A surface lined with carboxylates is difficult to bind, because each acid removed from water needs a new hydrogen bond or a countercharge. The site on this PepSY domain-containing protein from Terriglobia posed that problem, with a glutamate-rich strand flanked by a helix and loops bearing both charges. The binder was a nanobody, numbered sequentially along its chain rather than by an antibody scheme. All structures and binding effects were computed, not measured, and may be mistaken.

Target sequence: MIDVKQAVQIAKAKAIEILEKNSSTLEEIEREMYKGRDVWFITLSVPRDVEELPVMARLSADPLQYKRFLIDAETGELAAIQLRETASR

Starting nanobody: DVQLVESGGGVVQPGGSLRLSCVASGYTFGNQAAGWYRQAPGKEREKVAHITSSGFTEYADSAKGRFTISRDESKNTVYLQMNSLRPEDTAAYYCRAFDDSKQELYWGQGTLVTVSS

Predicted starting complex, target first:
């Protein structure tokens, strides 16, 4: 069993290891059943690579990308990383 | 110690408006993420609104177009402006904060909103 703090630490470590993002910020925490498993959904923001966007899109782009890390609450295993988009405003 | 204190709840007629406030002590919102959740009797707590560390906002489908989350850093306060209220918005409303530096989350004690004629 892992608690919320451990889940966040795992997610931040995976952001470095898998996404090569050394800077991340905790945005949201949820706990839900996923494919029959009890899972922490840890949303981290990481810097967006704005140079990959069309010039006009850069003017309104969120400077952050949001990744949802699915961490098994019993084992601490990373089950998935999902892209999460926010609504603009 | 960290405290989140909600206020602004009450009884209102359908179609009315309320503004909820969440004031923090022992913790500074700054540009950190925060959200509003609600729980109606006999139902699970659900997300209503969320504001990200970059100031972008998200809303539950039931809240879109009617509710607005905002943050005032100078008052260390997060708001939920609720317009066009409906009986199904009746719930306890909770402020939630996400502390990146301590890798923790905080909940307020809640404020009750009742929408009835």
């Amino acid at each position: 069993m892992i608690d919320v703090k451990q889940a966040v630490q795992i997610a931040k470590a995976k952001a470095i290891e898998i996404l090569e993002k050394n800077s991340s910020t905790l945005e949201e925490i949820e706990r839900e059943m996923y494919k029959g498993r009890d899972v922490w959904f840890i949303t981290l923001s990481v810097p967006r690579d704005v140079e990959e966007l069309p010039v006009m899109a850069r003017l309104s782009a969120d400077p952050l990308q949001y990744k949802r890390f699915l961490i098994d609450a019993e084992t601490g295993e990373l089950a998935a990383i999902q892209l999460r988009e926010t609504a603009s405003r | 110690d960290v405290q989140l204190v909600e206020s602004g709840g009450g009884v209102v007629q359908p179609g009315g408006s309320l503004r909820l406030s969440c004031v923090a002590s022992g913790y500074t919102f700054g540009n950190q993420a925060a959200g509003w959740y609600r729980q109606a009797p006999g139902k699970e707590r659900e997300k209503v609104a969320h504001i990200t560390s970059s100031g972008f906002t998200e809303y539950a489908d039931s809240a879109k177009g009617r509710f607005t989350i905002s943050r005032d850093e100078s008052k260390n306060t997060v708001y939920l402006q609720m317009n066009s209220l409906r009986p199904e918005d009746t719930a306890a409303y909770y402020c939630r904060a996400f502390d990146d530096s301590k890798q923790e989350l905080y909940w307020g004690q809640g404020t009750l909103v009742t929408v009835s004629s």

In the starting model, the nanobody's CDR2 lay against target Glu27, Glu28 and the segment from Asp62 to Tyr66. In CDR3, Phe98 covered the target strand from Leu26 to Ile29, while Asp100 paired with target Lys12. Each design was built on, and compared with, the best so far, called the incumbent.

## Design 1

E58R increased predicted affinity. Glu58 in CDR2 had formed a salt bridge with target Arg84 but sat near the like-charged Glu28. Arginine reversed this arrangement, pairing with Glu28 and hydrogen bonding to the Glu85 backbone, while resting against Ala87 and, despite their shared charge, Arg84. Binder Tyr37 and Arg96 also gained polar contacts with target Glu30. A cation probably suited the acidic strand, and this design became the incumbent.

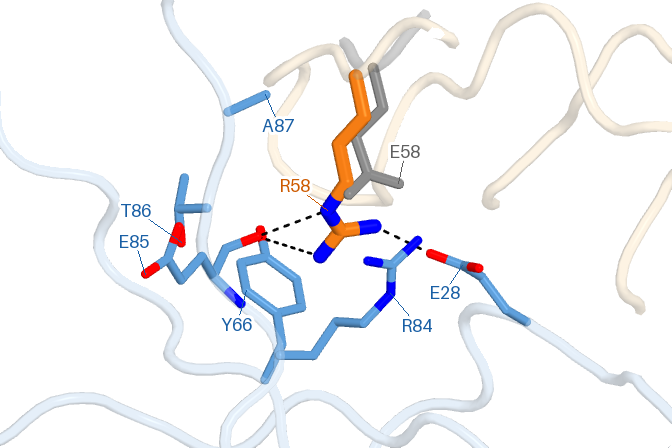
E58R near target Glu28, Arg84 and Glu85, with the old side chain gray, the new one orange and target residues blue. In every panel, a dashed line is a polar contact in that particular model; some don't hold up in repeat predictions, and the text doesn't count them.

## Design 2

S53P + R58K ranked far lower, and the complex could not be modelled reliably. Binder Ser53 had hydrogen bonded to target Glu27 through both backbone and side chain. Proline has neither an amide hydrogen nor a hydroxyl, while lysine keeps arginine's charge with fewer hydrogen bond donors. Either change could have been responsible.

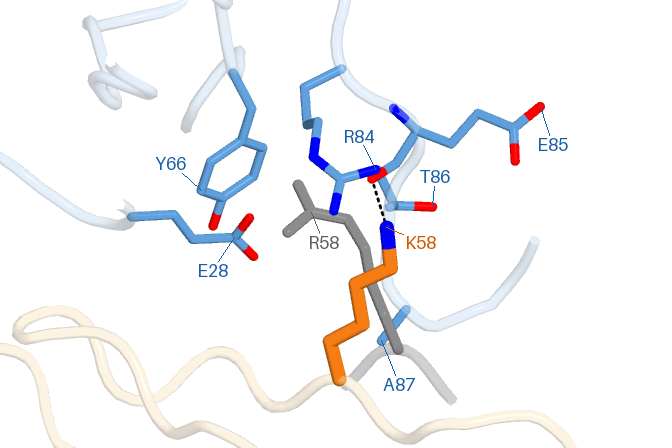
R58K beside target Glu28, Arg84 and Glu85.

## Design 3

F56N was strongly disfavored by the calculation and left the binding mode uncertain. The Phe56 ring in CDR2 had rested against target Asp62, Ser88 and Arg89. The smaller, polar asparagine presumably could not supply the same broad surface between these loops.

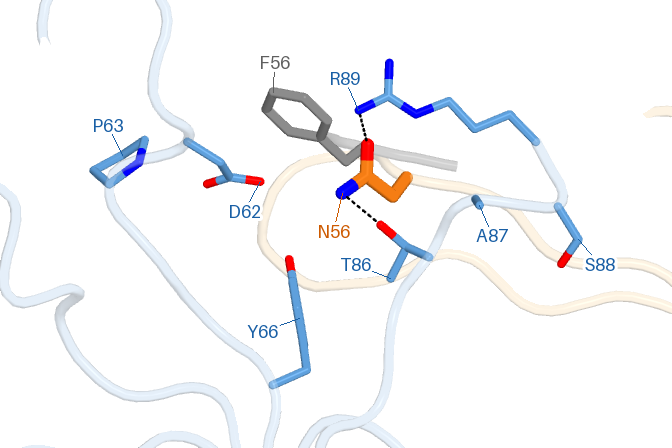
F56N among target Asp62, Ser88 and Arg89.

## Design 4

S54R was predicted to weaken binding greatly, with no dependable placement of the nanobody. Ser54 in CDR2 had hydrogen bonded to target Asp62 and Tyr66 while fitting against Pro63 and Leu64. Although arginine could in principle pair with the aspartate, it was probably too large for this recess.

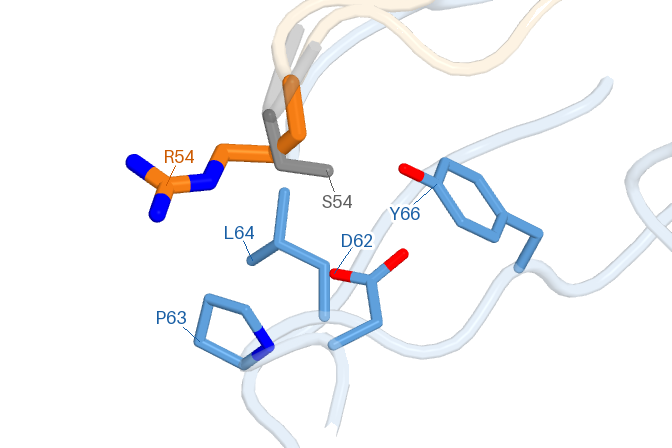
S54R with target Asp62, Pro63, Leu64 and Tyr66.

## Design 5

With T52M, predicted affinity decreased and the modelled interface became unreliable. Thr52 in CDR2 had both touched target Tyr66 and hydrogen bonded to it. Methionine is longer and has no hydroxyl, so lost polar contact or crowding could account for the result.

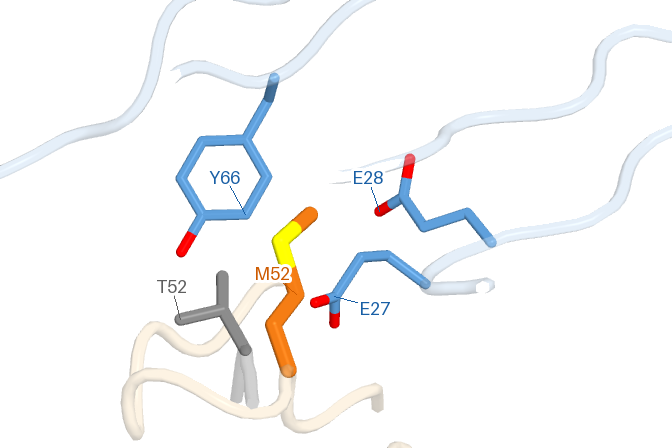
T52M near target Glu27, Glu28 and Tyr66.

## Design 6

S53A + S54Y ranked much lower and yielded no trustworthy complex. The pair removed the neighboring binder hydroxyls that had engaged target Glu27, Asp62 and Tyr66, and put a bulky ring at position 54. This design alone could not separate their effects.

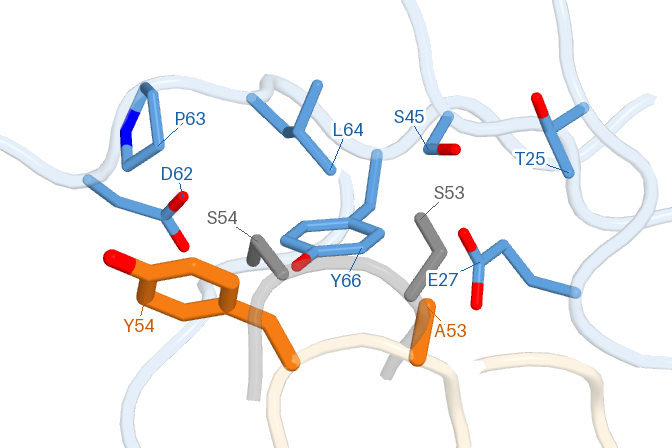
S53A + S54Y near target Glu27, Asp62 and Tyr66.

## Design 7

D99E was predicted to weaken binding. Asp99 in CDR3 had only grazed target Leu26, and glutamate made no persistent target contact. The salt bridge from binder Arg96 to target Glu30 disappeared, however, suggesting an indirect effect on the arrangement of the loop.

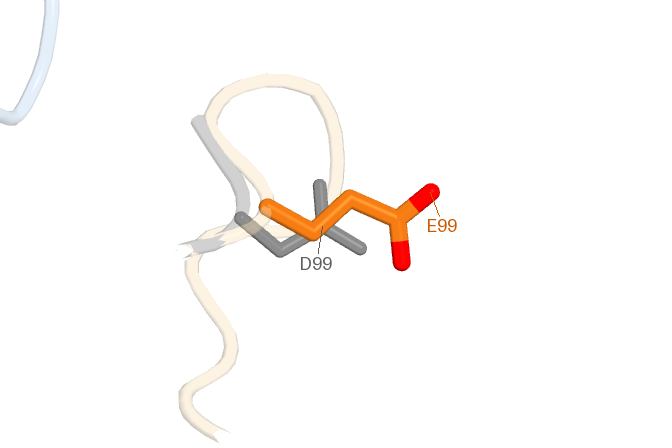
D99E, with no target residue close enough to be drawn.

## Design 8

For A33S + S53Y, predicted affinity fell sharply, and no clear binding mode emerged. Ala33 in CDR1 had lain against target Glu27, the residue held by binder Ser53. Tyrosine may have crowded that glutamate and carried its hydroxyl too far out, but the contribution of A33S was not isolated.

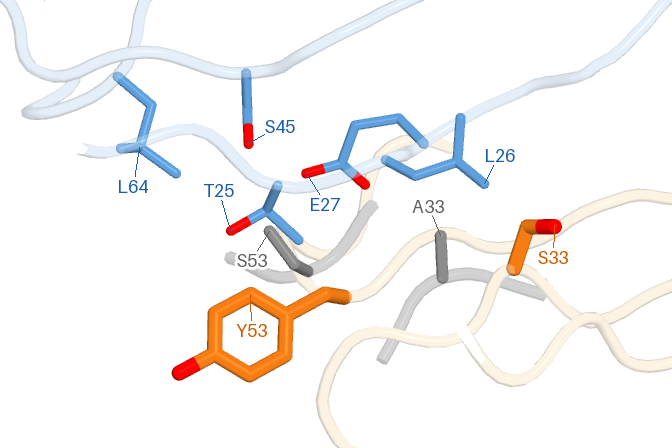
A33S + S53Y around target Thr25, Leu26 and Glu27.

## Design 9

S54Y ranked far below the incumbent, again without a reliable complex. This change was therefore sufficient for a loss like that in design 6. As with arginine, a large binder side chain probably could not fit where serine had met target Asp62 and Tyr66.

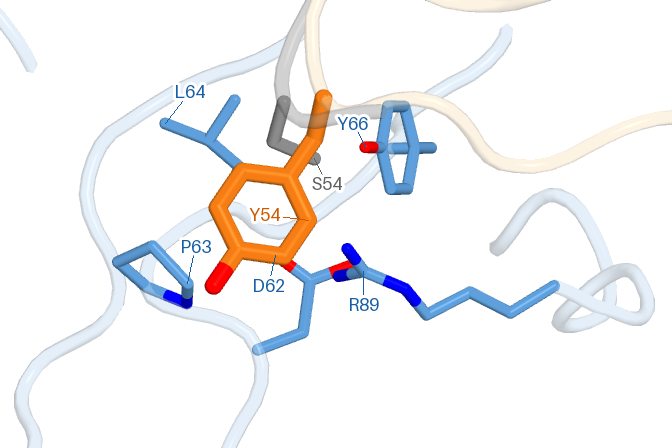
S54Y beside target Asp62, Leu64 and Tyr66.

## Design 10

The calculation heavily disfavored R58G + F98G and could not settle on an interface. The changes removed both the binder arginine paired with target Glu28 and the ring covering target Leu26 to Ile29. Glycine may also have loosened both loops, and the loss could not be assigned to either position.

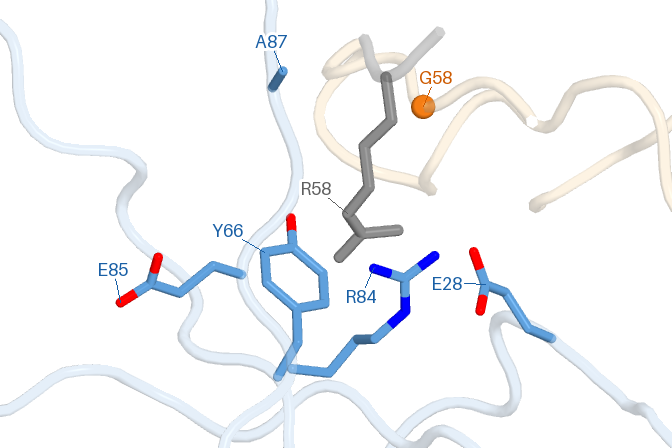
R58G near target Glu28, Arg84 and Ala87.

## Design 11

R58Y decreased predicted affinity. Tyrosine made no lasting target contact, giving up arginine's salt bridge to target Glu28 and hydrogen bond to the Glu85 backbone. The backbone hydrogen bond between binder Thr57 and target Ser88 was also lost. Bulk alone apparently could not replace a long, charged donor.

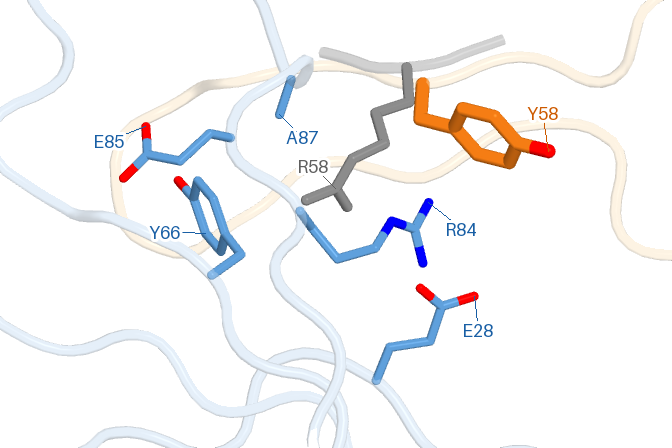
R58Y near target Glu28, Glu85 and Ala87.

## Design 12

S54T ranked lower. Threonine retained the hydrogen bond to target Asp62 and the contact with Leu64, but lost those with Tyr66 and Pro63. A new backbone hydrogen bond to target Arg89 and contact between binder Tyr37 and target Glu30 did not compensate. Even one added methyl group seemed to disturb the fit.

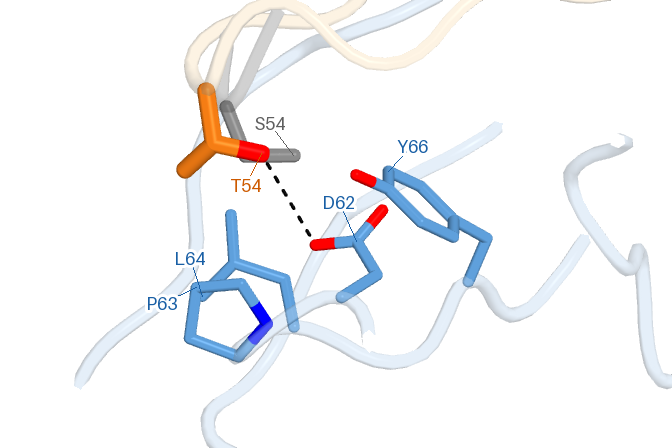
S54T with target Asp62, Pro63, Leu64 and Tyr66.

## Design 13

E104T was predicted to strengthen binding greatly. Glu104 in CDR3 had only brushed target Lys5 and Leu26, and threonine was similarly peripheral to Val4, Leu26 and Ile29. These contacts did not explain so large a gain. Removing a carboxylate near nonpolar residues on an acidic target may have helped, as may threonine's preference for extended backbones. This design became the incumbent.

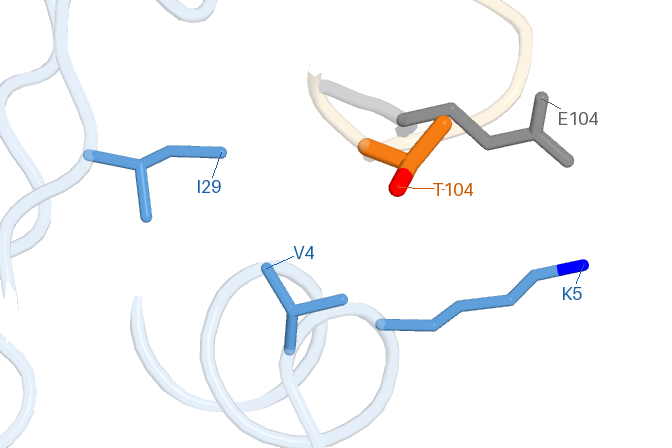
E104T near target Val4, Lys5 and Ile29.

## Design 14

F56N, now in the E104T background, again lowered predicted affinity steeply and left the complex poorly defined. In this incumbent, binder Phe56 contacted target Ala61 and Ala87 as well as Asp62, Ser88 and Arg89. The repeated result supported a need for the ring's surface that the CDR3 change had not relieved.

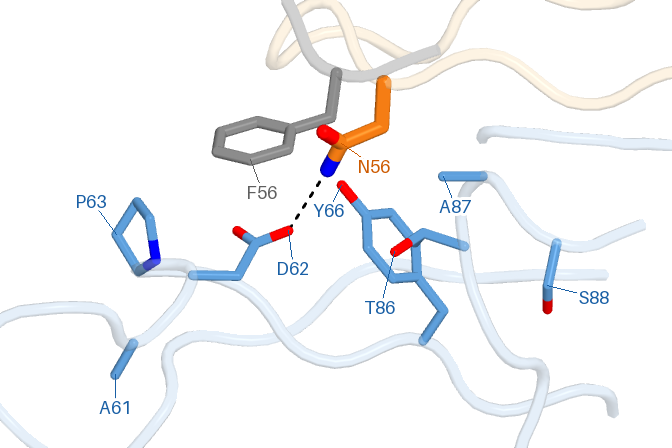
F56N among target Ala61, Asp62, Ala87 and Ser88.

## Design 15

R96K + Q103H was favored by the calculation. In the incumbent, Arg96 of CDR3 no longer held a steady target contact, whereas lysine formed a salt bridge with target Glu30 and a hydrogen bond to the Ile29 backbone. At binder position 103, histidine gave up glutamine's hydrogen bond to target Gln9 but extended the contact with the helix from Val8 to include Lys5 and Lys12. Either change could have supplied the gain, and both were carried into the new incumbent.

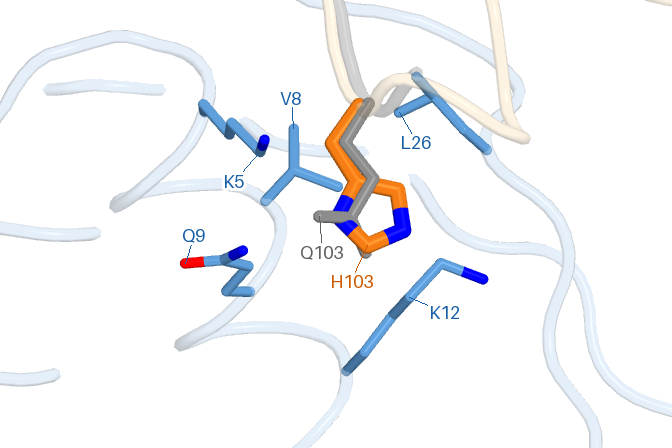
Q103H beside target Lys5, Val8, Gln9 and Lys12.

## Design 16

H103L left predicted affinity essentially unchanged. Like histidine, leucine lay against target Lys5, Val8 and Lys12, and it also reached Gln9. Covering this helix face thus seemed to matter more than any chemistry particular to the imidazole ring. The incumbent kept His103.

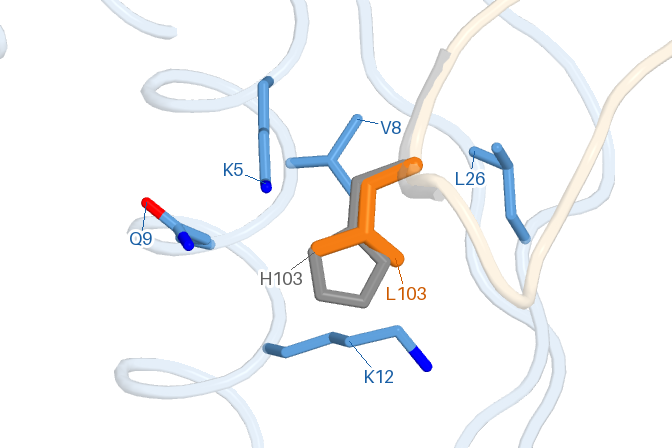
H103L beside target Lys5, Val8, Gln9 and Lys12.

## Design 17

With L105I, the design ranked lower. Both isomers contacted target Ile29 from CDR3, so the contacts offered no explanation. Branching nearer the backbone may have altered the fit or the shape of the loop.

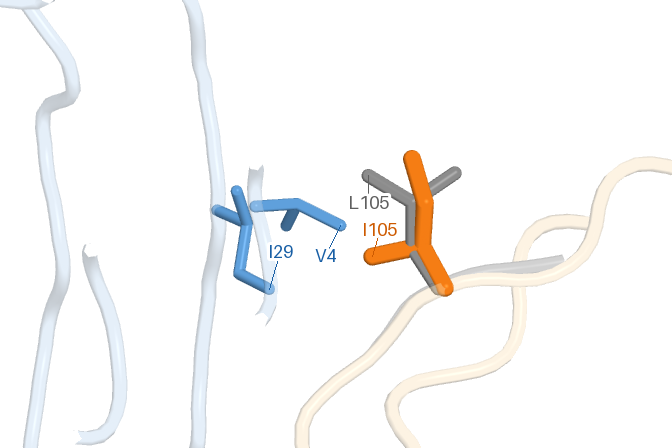
L105I near target Val4 and Ile29.

## Design 18

S53G was predicted to weaken binding. Glycine preserved the backbone hydrogen bond to target Glu27 but could not make the side-chain one. Binder His50 also lost its hydrogen bond to the Glu27 backbone, and binder Ser54 lost contact with target Pro63 and Leu64. Serine therefore appeared to steady the surrounding CDR2 as well as engage the glutamate.

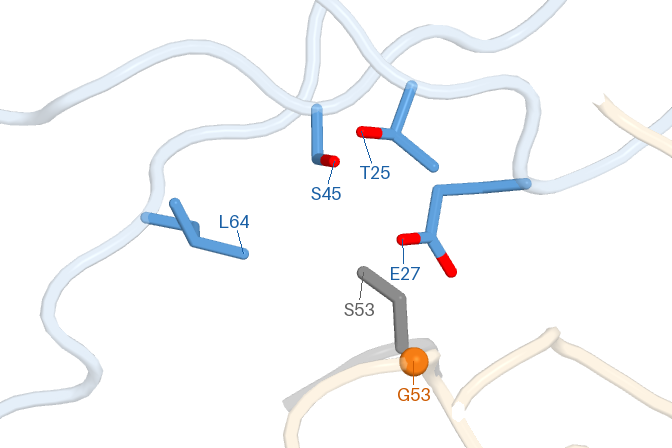
S53G near target Thr25, Glu27 and Leu64.

## The resulting nanobody

The best design overall was design 15, carrying E58R + R96K + Q103H + E104T. It ranked far above the starting nanobody, and its interface was modelled with confidence.

Final nanobody: DVQLVESGGGVVQPGGSLRLSCVASGYTFGNQAAGWYRQAPGKEREKVAHITSSGFTRYADSAKGRFTISRDESKNTVYLQMNSLRPEDTAAYYCKAFDDSKHTLYWGQGTLVTVSS

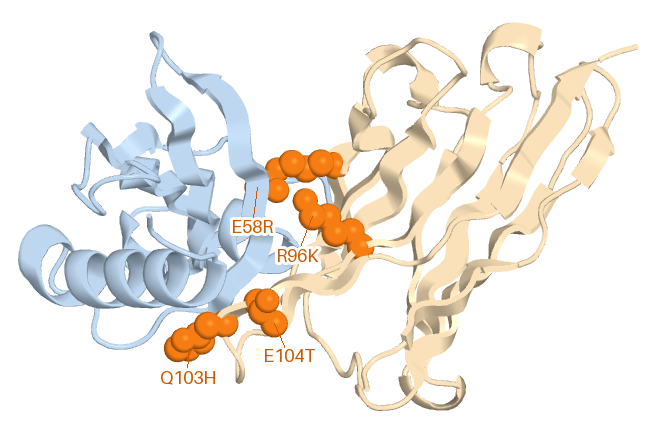
The whole final complex, with the target pale blue, the binder pale orange and side chains that differ from the start shown as orange spheres.

The predictions favored a binder that met the target's acidic strand with cations and hydrogen bond donors. Arg58 paired with target Glu28, and Lys96 with Glu30, although lysine's benefit was seen only together with Q103H. Framework Lys47 bridged both acids. In CDR2, the preferred side chains were small hydroxyl-bearing ones: Thr52 for target Tyr66, Ser53 for Glu27, and Ser54 for Asp62 and Tyr66.

Around this polar center, the calculation preferred the Phe56 ring between the target's loops, Leu105 against target Ile29, and histidine or leucine at binder position 103 against the helix. It strongly preferred threonine to glutamate at binder position 104. Binder Phe98 over the strand and Asp100 opposite target Lys12 persisted in the final interface, but neither was changed alone.

By these predictions, the changes to avoid were added bulk at binder positions 52 and 54, replacement of Ser53, a small polar residue at 56, and glutamate or tyrosine at 58. Even the conservative S54T, D99E and L105I were disfavored, so chemical similarity was no guarantee of an equally good modelled fit.